Changing a nanobody against ketohydroxyglutarate aldolase, step by step

The target was ketohydroxyglutarate aldolase, with this sequence: MISDRIERSPGEKIRVIISIREGVALDDVRDELTRMGLGIENMIPGPIQVITGSVSVKDISRLADVRDVEKIEYDGMVYAL

The starting nanobody, numbered sequentially along its chain, was: QVQLVESGGGLVQAGGSLRLSCAVSGRTSSVNAVGWFRQAPGKEREFVAGIILDIGLTYVADSAKGRFTISRDNAKNSVYLQMDSLKPEDTALYYCAASLNENILRPSPEEDYDYWGQGTQVTVSS

The two are predicted to dock like this:
Amino acid sequence: MISDRIERSPGEKIRVIISIREGVALDDVRDELTRMGLGIENMIPGPIQVITGSVSVKDISRLADVRDVEKIEYDGMVYAL
Amino acid sequence: QVQLVESGGGLVQAGGSLRLSCAVSGRTSSVNAVGWFRQAPGKEREFVAGIILDIGLTYVADSAKGRFTISRDNAKNSVYLQMDSLKPEDTALYYCAASLNENILRPSPEEDYDYWGQGTQVTVSS
């Protein structure tokens, strides 16, 4: 369950895949997501636009409010080295 | 093997309120997200609001922000859509739908939803 993975890392970061509405400038969405707490890892332009990165569990709801974001998916935990 | 049944629709005057309920049954522990969609005659079905059941994370479409609130009662396996400040343009058949995708953290387009209810009619008179 998602809650088990998120509760184990309340102050830690998780990796997410963010699907972006077609035809939107990725740089503008990237800047907004960064303001909401996303640490950008990759930006994949094209017909299926995706931004990936890491975010604190507490900031996930802020990402959910960003315009032009269609979907947010859990992509794993960020492990400490 | 998930069933969804909507209720709470009806006729209401503009400015009024309704609360829709979505009762989820069957393999309820497999359901990760519930979304509300609506379809007016001659229009495509559109997303209204969604919730991730085990963490309570919600999203409301721009057309309904500030007016509609989605919530859950996990003990009753139910999801609610509180609709306030209703407008004639909110008139539609409202559906709830369930997604089994374990990784969804925000409600998504309707193709990501696996099970659908029959719909409940909401009619807002001017």

All structures and binding outcomes here are predictions, and none was checked by experiment.

The first step made D54H in CDR2 with N101S and I104L in CDR3, and predicted affinity was lower than at the start. The binder's Asp54 had only grazed target Ser3, Ile104 had grazed target Ile72 and Glu73, and Asn101 had no steady partner. The variant could not be placed confidently, which such faint contacts did not explain. The starting design remained the baseline.

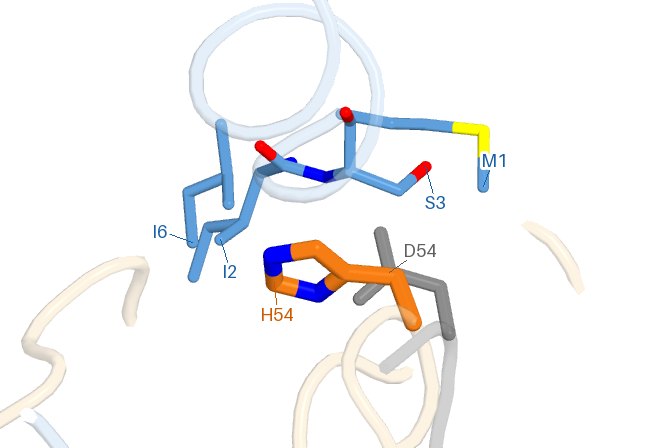
D54H laid onto the earlier pose near target Ile2, Ser3 and Ile6, with the old side chain gray, the new one orange and the target's residues blue. Here and below, any dashes link polar atoms that lie close in one sampled model; the discussion ignores those that don't recur across predictions.

Next came E102L, P107I and S108A in CDR3, a set that was inferior by the score and was dropped. The binder's Glu102 had brushed target Ile2 and Arg5, while Pro107 and Ser108 made no lasting contact. No reliable pose emerged. Replacing a proline may have loosened the loop, but the three effects could not be separated.

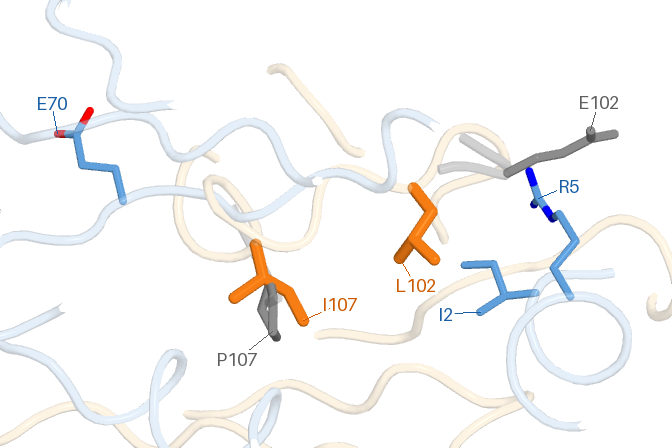
E102L and P107I laid onto the earlier pose, with target Ile2, Arg5 and Glu70.

I55L in CDR2, with N101D and R106G in CDR3, was expected to enhance affinity and became the baseline. Leu55 packed on target Arg8, where isoleucine had packed on Ile6. Arg106 had lain against target Ala64, Val69 and Ile72, hydrogen-bonding to the backbone of the first two, whereas glycine hardly reached Ile72. Asp101 sat near the like charge of target Glu73. Against these apparent costs, binder Val24 and Leu53 gained packing on target Met1, and binder Asn74 on Ile2. Removing the long arginine may have let the nanobody settle differently.

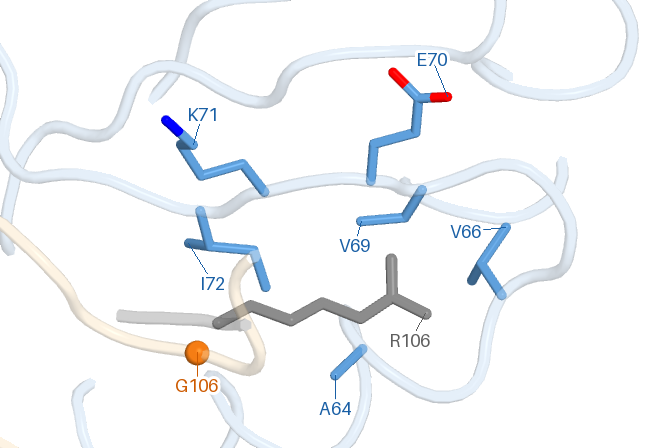
R106G with target Ala64, Val69 and Ile72.

With E102D alone, predicted affinity was about the same. The binder's glutamate had packed on target Arg5, and the shorter aspartate formed a salt bridge with it, while binder Asn74 lost its packing on target Ile2. The new ion pair brought no net benefit, and the baseline kept Glu102.

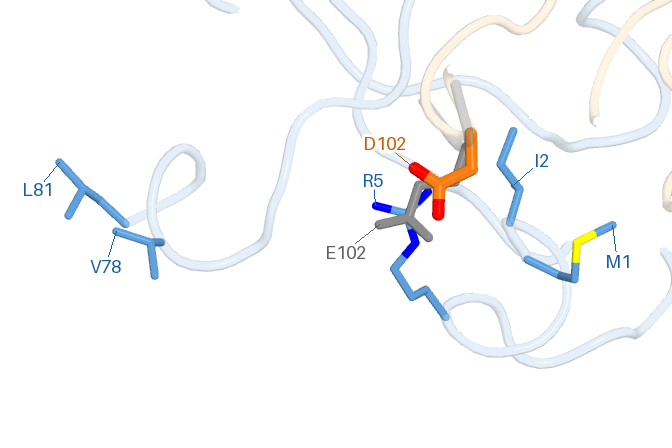
E102D with target Met1, Ile2 and Arg5.

D112N, in CDR3, was expected to reduce affinity and was not kept. The binder's Asp112 had formed a salt bridge with target Lys71, which asparagine scarcely touched. Since the two side chains are similar in size, the lost negative charge was the likely cause.

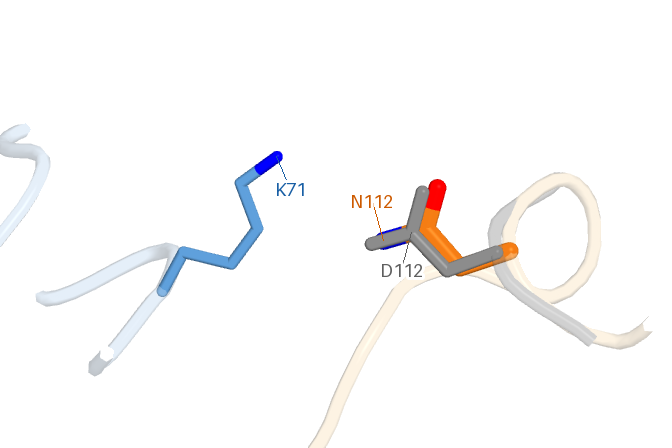
D112N beside target Lys71.

Combining L55T and Y59W in CDR2 with D112W gave a design far inferior by the score, so the baseline stood. Binder Leu55 had packed on target Arg8, Tyr59 had rested on Ser61 and Ala64 of a target helix, and Asp112 had paired with target Lys71. The variant had no dependable pose. Shortening the leucine, enlarging the aromatic ring and removing the charge could each have contributed.

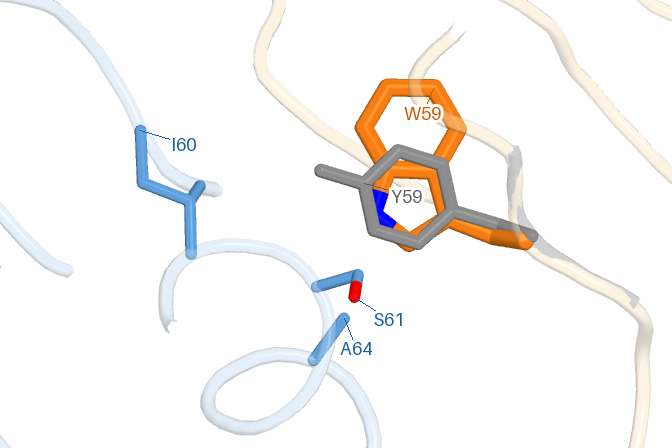
Y59W laid onto the earlier pose, with target Ile60, Ser61 and Ala64.

After N103D, I104L and S108L in CDR3, predicted affinity was higher, and all three were carried forward. Asp103 kept asparagine's backbone-to-backbone hydrogen bond with target Tyr74. Leu104 packed on target Lys71, whereas isoleucine had only brushed Ile72. Leu108 lost serine's faint contacts with target Glu70 and Lys71, and binder Val24 and Leu53 came off target Met1. Leucine against the lysine's hydrocarbon stem was a plausible gain, although I104L had also been part of the unsuccessful first step.

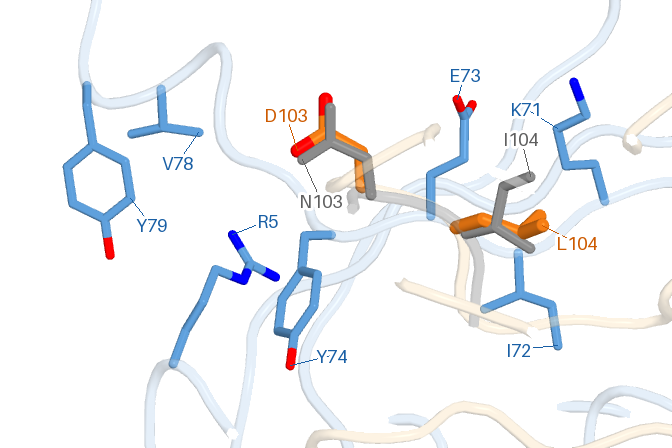
N103D and I104L with target Lys71, Ile72, Glu73 and Tyr74.

The next step joined T28I in CDR1 to L53F and D101Y, and was expected to reduce affinity sharply. Binder Thr28 and Leu53 had packed on target Met1 and Ile2, respectively, and Asp101 had remained near target Glu73. Although tyrosine removed that like charge, no confident pose was found. The larger side chains may have crowded the interface, and the set was discarded.

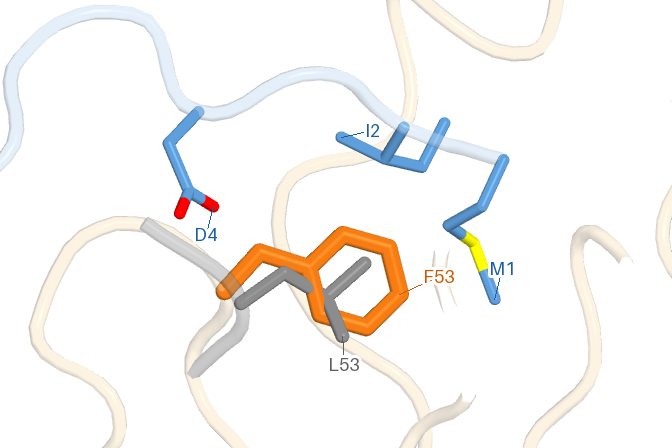
L53F laid onto the earlier pose, with target Met1, Ile2 and Asp4.

Predicted affinity was much lower with D54Y and L55E, which left the baseline unchanged. The binder's Asp54 had by now formed a salt bridge with target Arg5 and a hydrogen bond to Tyr74, while Leu55 packed on target Arg8 and Val57. The variant could not be positioned reliably. Tyrosine probably could not replace aspartate's polar contacts, and glutamate may have suited the nonpolar valine poorly, even with an arginine nearby.

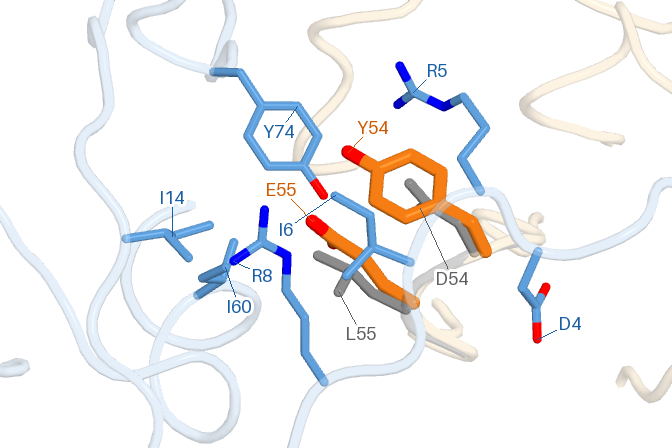
D54Y and L55E laid onto the earlier pose, with target Arg5, Arg8 and Tyr74.

E102T with P109R, both in CDR3, was superior by the score and became the baseline. Glu102 had developed a salt bridge with target Arg5, but threonine only skimmed Arg5 and Tyr74. Arg109 hydrogen-bonded to the backbone of target Glu70, where proline had made no steady contact. Binder Asp101 also gained a salt bridge with target Lys71, though Asp103 approached the like charge of target Glu73. The new bonds apparently outweighed the lost ion pair.

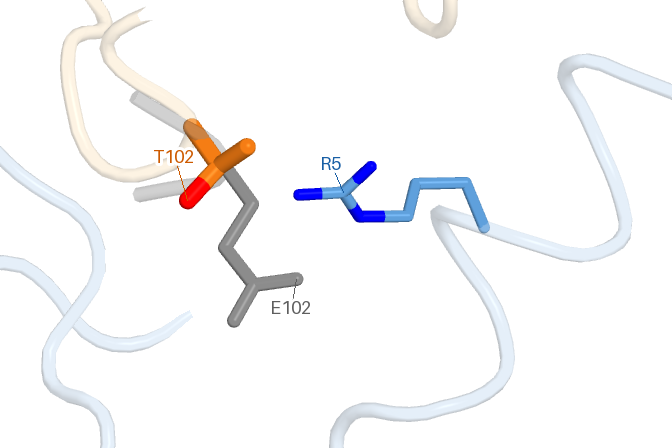
E102T beside target Arg5.

V31F alone, in CDR1, was expected to enhance affinity and was retained. Valine had no stable contact, and phenylalanine only just reached target Ile2. Elsewhere, binder Asp103 gained packing on target Tyr74 and moved clear of Glu73, while binder Asp54 lost its salt bridge with target Arg5. The ring therefore probably acted indirectly, by adjusting how the loops sat.

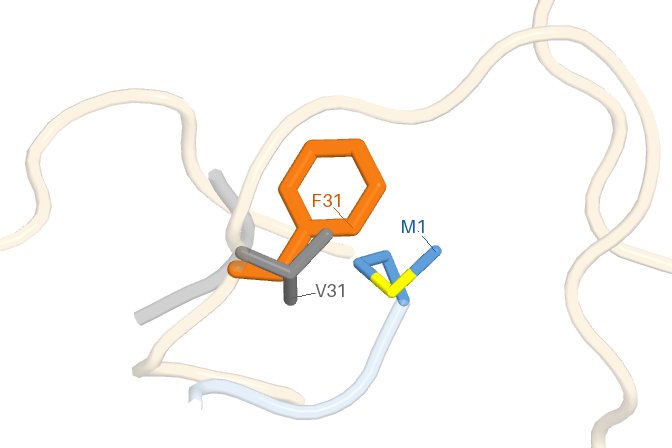
V31F near target Met1, with the old binder laid onto the new pose.

L55I, T102R and R109N together were far inferior by the score and were set aside. Leu55 had packed on target Arg8, Val57 and Tyr74, but isoleucine missed the tyrosine. Asn109 lost arginine's hydrogen bond to the target's Glu70 backbone, and binder Asp103 shifted its packing from target Tyr74 to Glu73. Arg102 exchanged threonine's light touch on Tyr74 for a salt bridge with target Asp4, which evidently did not compensate.

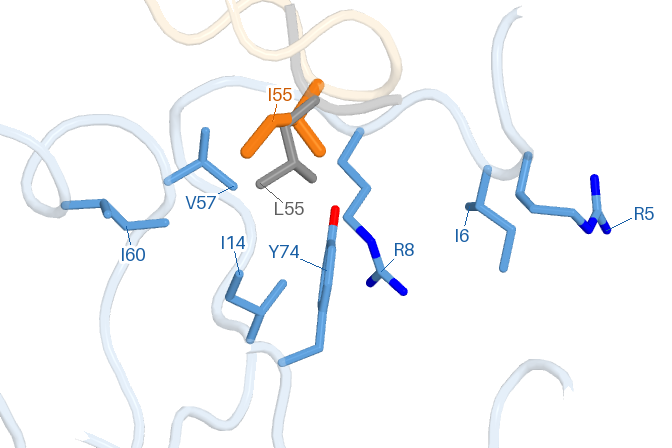
L55I with target Arg8, Val57 and Tyr74.

For Y59R, T102S and D112R, predicted affinity was far lower, with no trustworthy pose. Binder Tyr59 had packed on target Ser61 and Ala64, while Thr102 and Asp112 had only faint contact with target Tyr74 and Lys71, respectively. Losing the flat ring against the helix, or bringing a positive charge toward the lysine, could have been responsible. None of the three was kept.

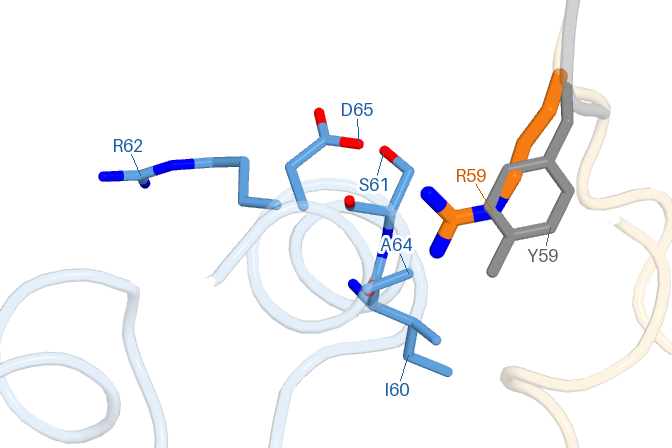
Y59R laid onto the earlier pose, with target Ser61, Arg62 and Ala64.

A step combining T28L, L53H and G106P was expected to reduce affinity greatly, and the baseline held. Binder Thr28 no longer had a steady contact, but Leu53 had packed on target Ile2 and made a backbone hydrogen bond to Arg5. Gly106 had bonded backbone to backbone with target Ile72. The variant's placement was uncertain. Proline is rigid and lacks a backbone NH, so it may have disrupted that pairing, and histidine is a more polar partner for Ile2.

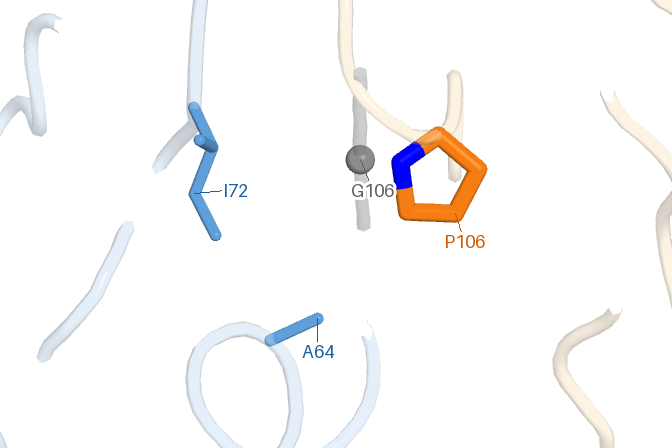
G106P with target Ala64 and Ile72.

F31V, L55I and R109P restored three starting residues, and the result was far inferior by the score. Val31 lost the slight contact with target Ile2, Ile55 kept target Arg8 but lost Val57 and Tyr74, and Pro109 made no bond to target Glu70. Binder Asp103 again came off target Tyr74. Binder Pro107 gained packing on target Lys71, apparently too little to offset these losses, so the reversions were dropped.

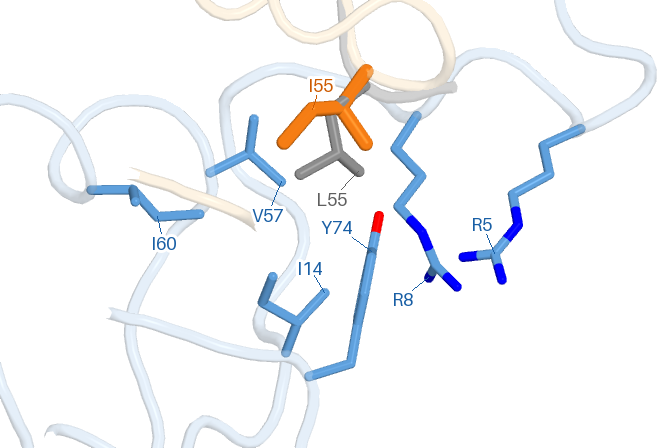
L55I among target Arg8, Val57, Ile60 and Tyr74.

Predicted affinity was lower after S29K and F31I in CDR1. Binder Ser29 and Phe31 had grazed target Met1 and Ile2, and neither replacement held a contact. Binder Asp103 moved from target Tyr74 onto the like-charged Glu73, roughly undoing the shift seen with V31F. This fitted an indirect role for the phenylalanine, and the baseline was kept.

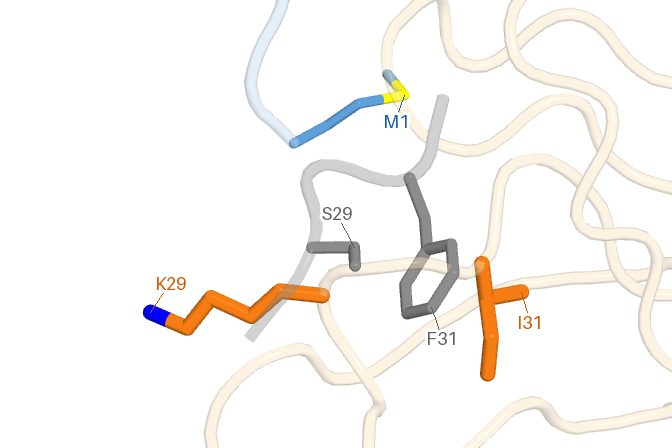
S29K and F31I near target Met1.

D103S on its own was expected to reduce affinity steeply and was not adopted. The binder's Asp103 had both packed on target Tyr74 and hydrogen-bonded to it through the backbone, but the serine variant had no confident pose. Serine could in principle make the same backbone bond, as asparagine had earlier. Its smaller side chain was therefore probably less able to support the loop against the target's strand.

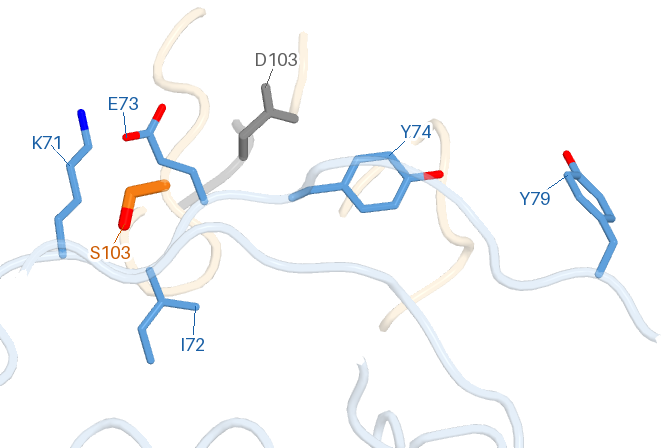
D103S with target Lys71, Glu73 and Tyr74.

S29L with T102R was inferior by the score, leaving the baseline in place. Leu29 lost serine's light contact with target Met1. Whereas Thr102 had brushed target Tyr74, Arg102 packed on target Met1 and Tyr79 and made a backbone hydrogen bond to the latter. The pose shifted, and binder Arg109 gained packing on target Glu70, but binder Asp103 again left target Tyr74 for Glu73. The added contacts seemed to come at the expense of a better seating.

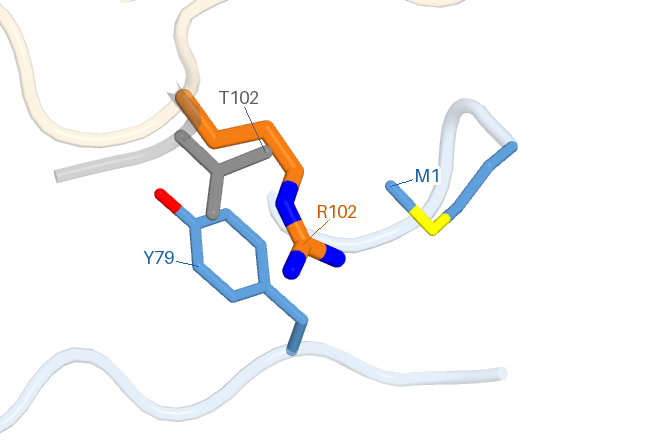
T102R with target Met1 and Tyr79.

The best design overall was the baseline reached with V31F, which also carried I55L, N101D, E102T, N103D, I104L, R106G, S108L and P109R. Its predicted affinity was far higher than that of the start, and its modelled interface was confident.

Its sequence was: QVQLVESGGGLVQAGGSLRLSCAVSGRTSSFNAVGWFRQAPGKEREFVAGIILDLGLTYVADSAKGRFTISRDNAKNSVYLQMDSLKPEDTALYYCAASLDTDLLGPLREEDYDYWGQGTQVTVSS

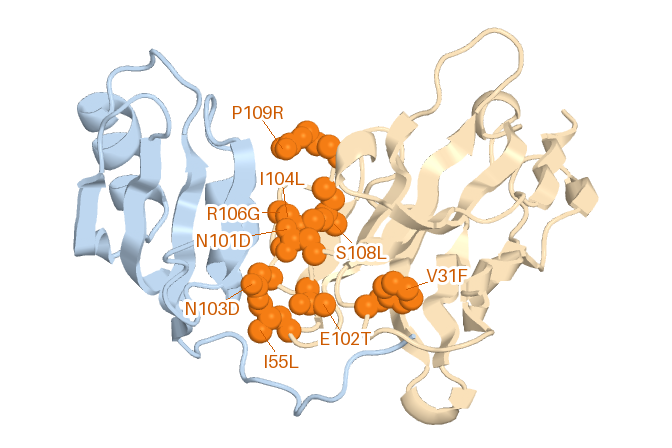
The whole final complex, with the target pale blue, the binder pale orange and the side chains that differ from the start as orange spheres.

The predictions favored a CDR3 that paired with the target's strand from Glu70 to Tyr74. Binder Asp103 bonded to the backbone of target Tyr74 and packed on that residue, while binder Leu105 and Gly106 bonded to the backbone of target Ile72. Leu105 also covered target Ile60, Ile72, Glu73 and Tyr74. Leucine at binder position 104 lay against target Lys71, and arginine at 109 reached the backbone of target Glu70.

In CDR2, the favored side chains were mostly nonpolar: Leu53 on target Ile2, Leu55 on target Arg8, Val57 and Tyr74, Leu57 on target Ile60, and Tyr59 on target Ser61 and Ala64. Binder Asp54 added a hydrogen bond to target Tyr74, and phenylalanine at 31 seemed to help from the periphery.

Single mutations argued against serine at binder position 103 and, while its salt bridge was present, against neutralizing Asp112. Combined mutations gave weaker warnings against arginine at 102, proline at 106, and replacing Leu53, Asp54, Leu55 or Tyr59. A new salt bridge did not guarantee higher predicted affinity, and like charges were tolerated between binder Asp101 and target Glu73 and between binder framework Arg72 and target Arg5. The predictions most consistently favored keeping the backbone pairing and the packing around target Tyr74.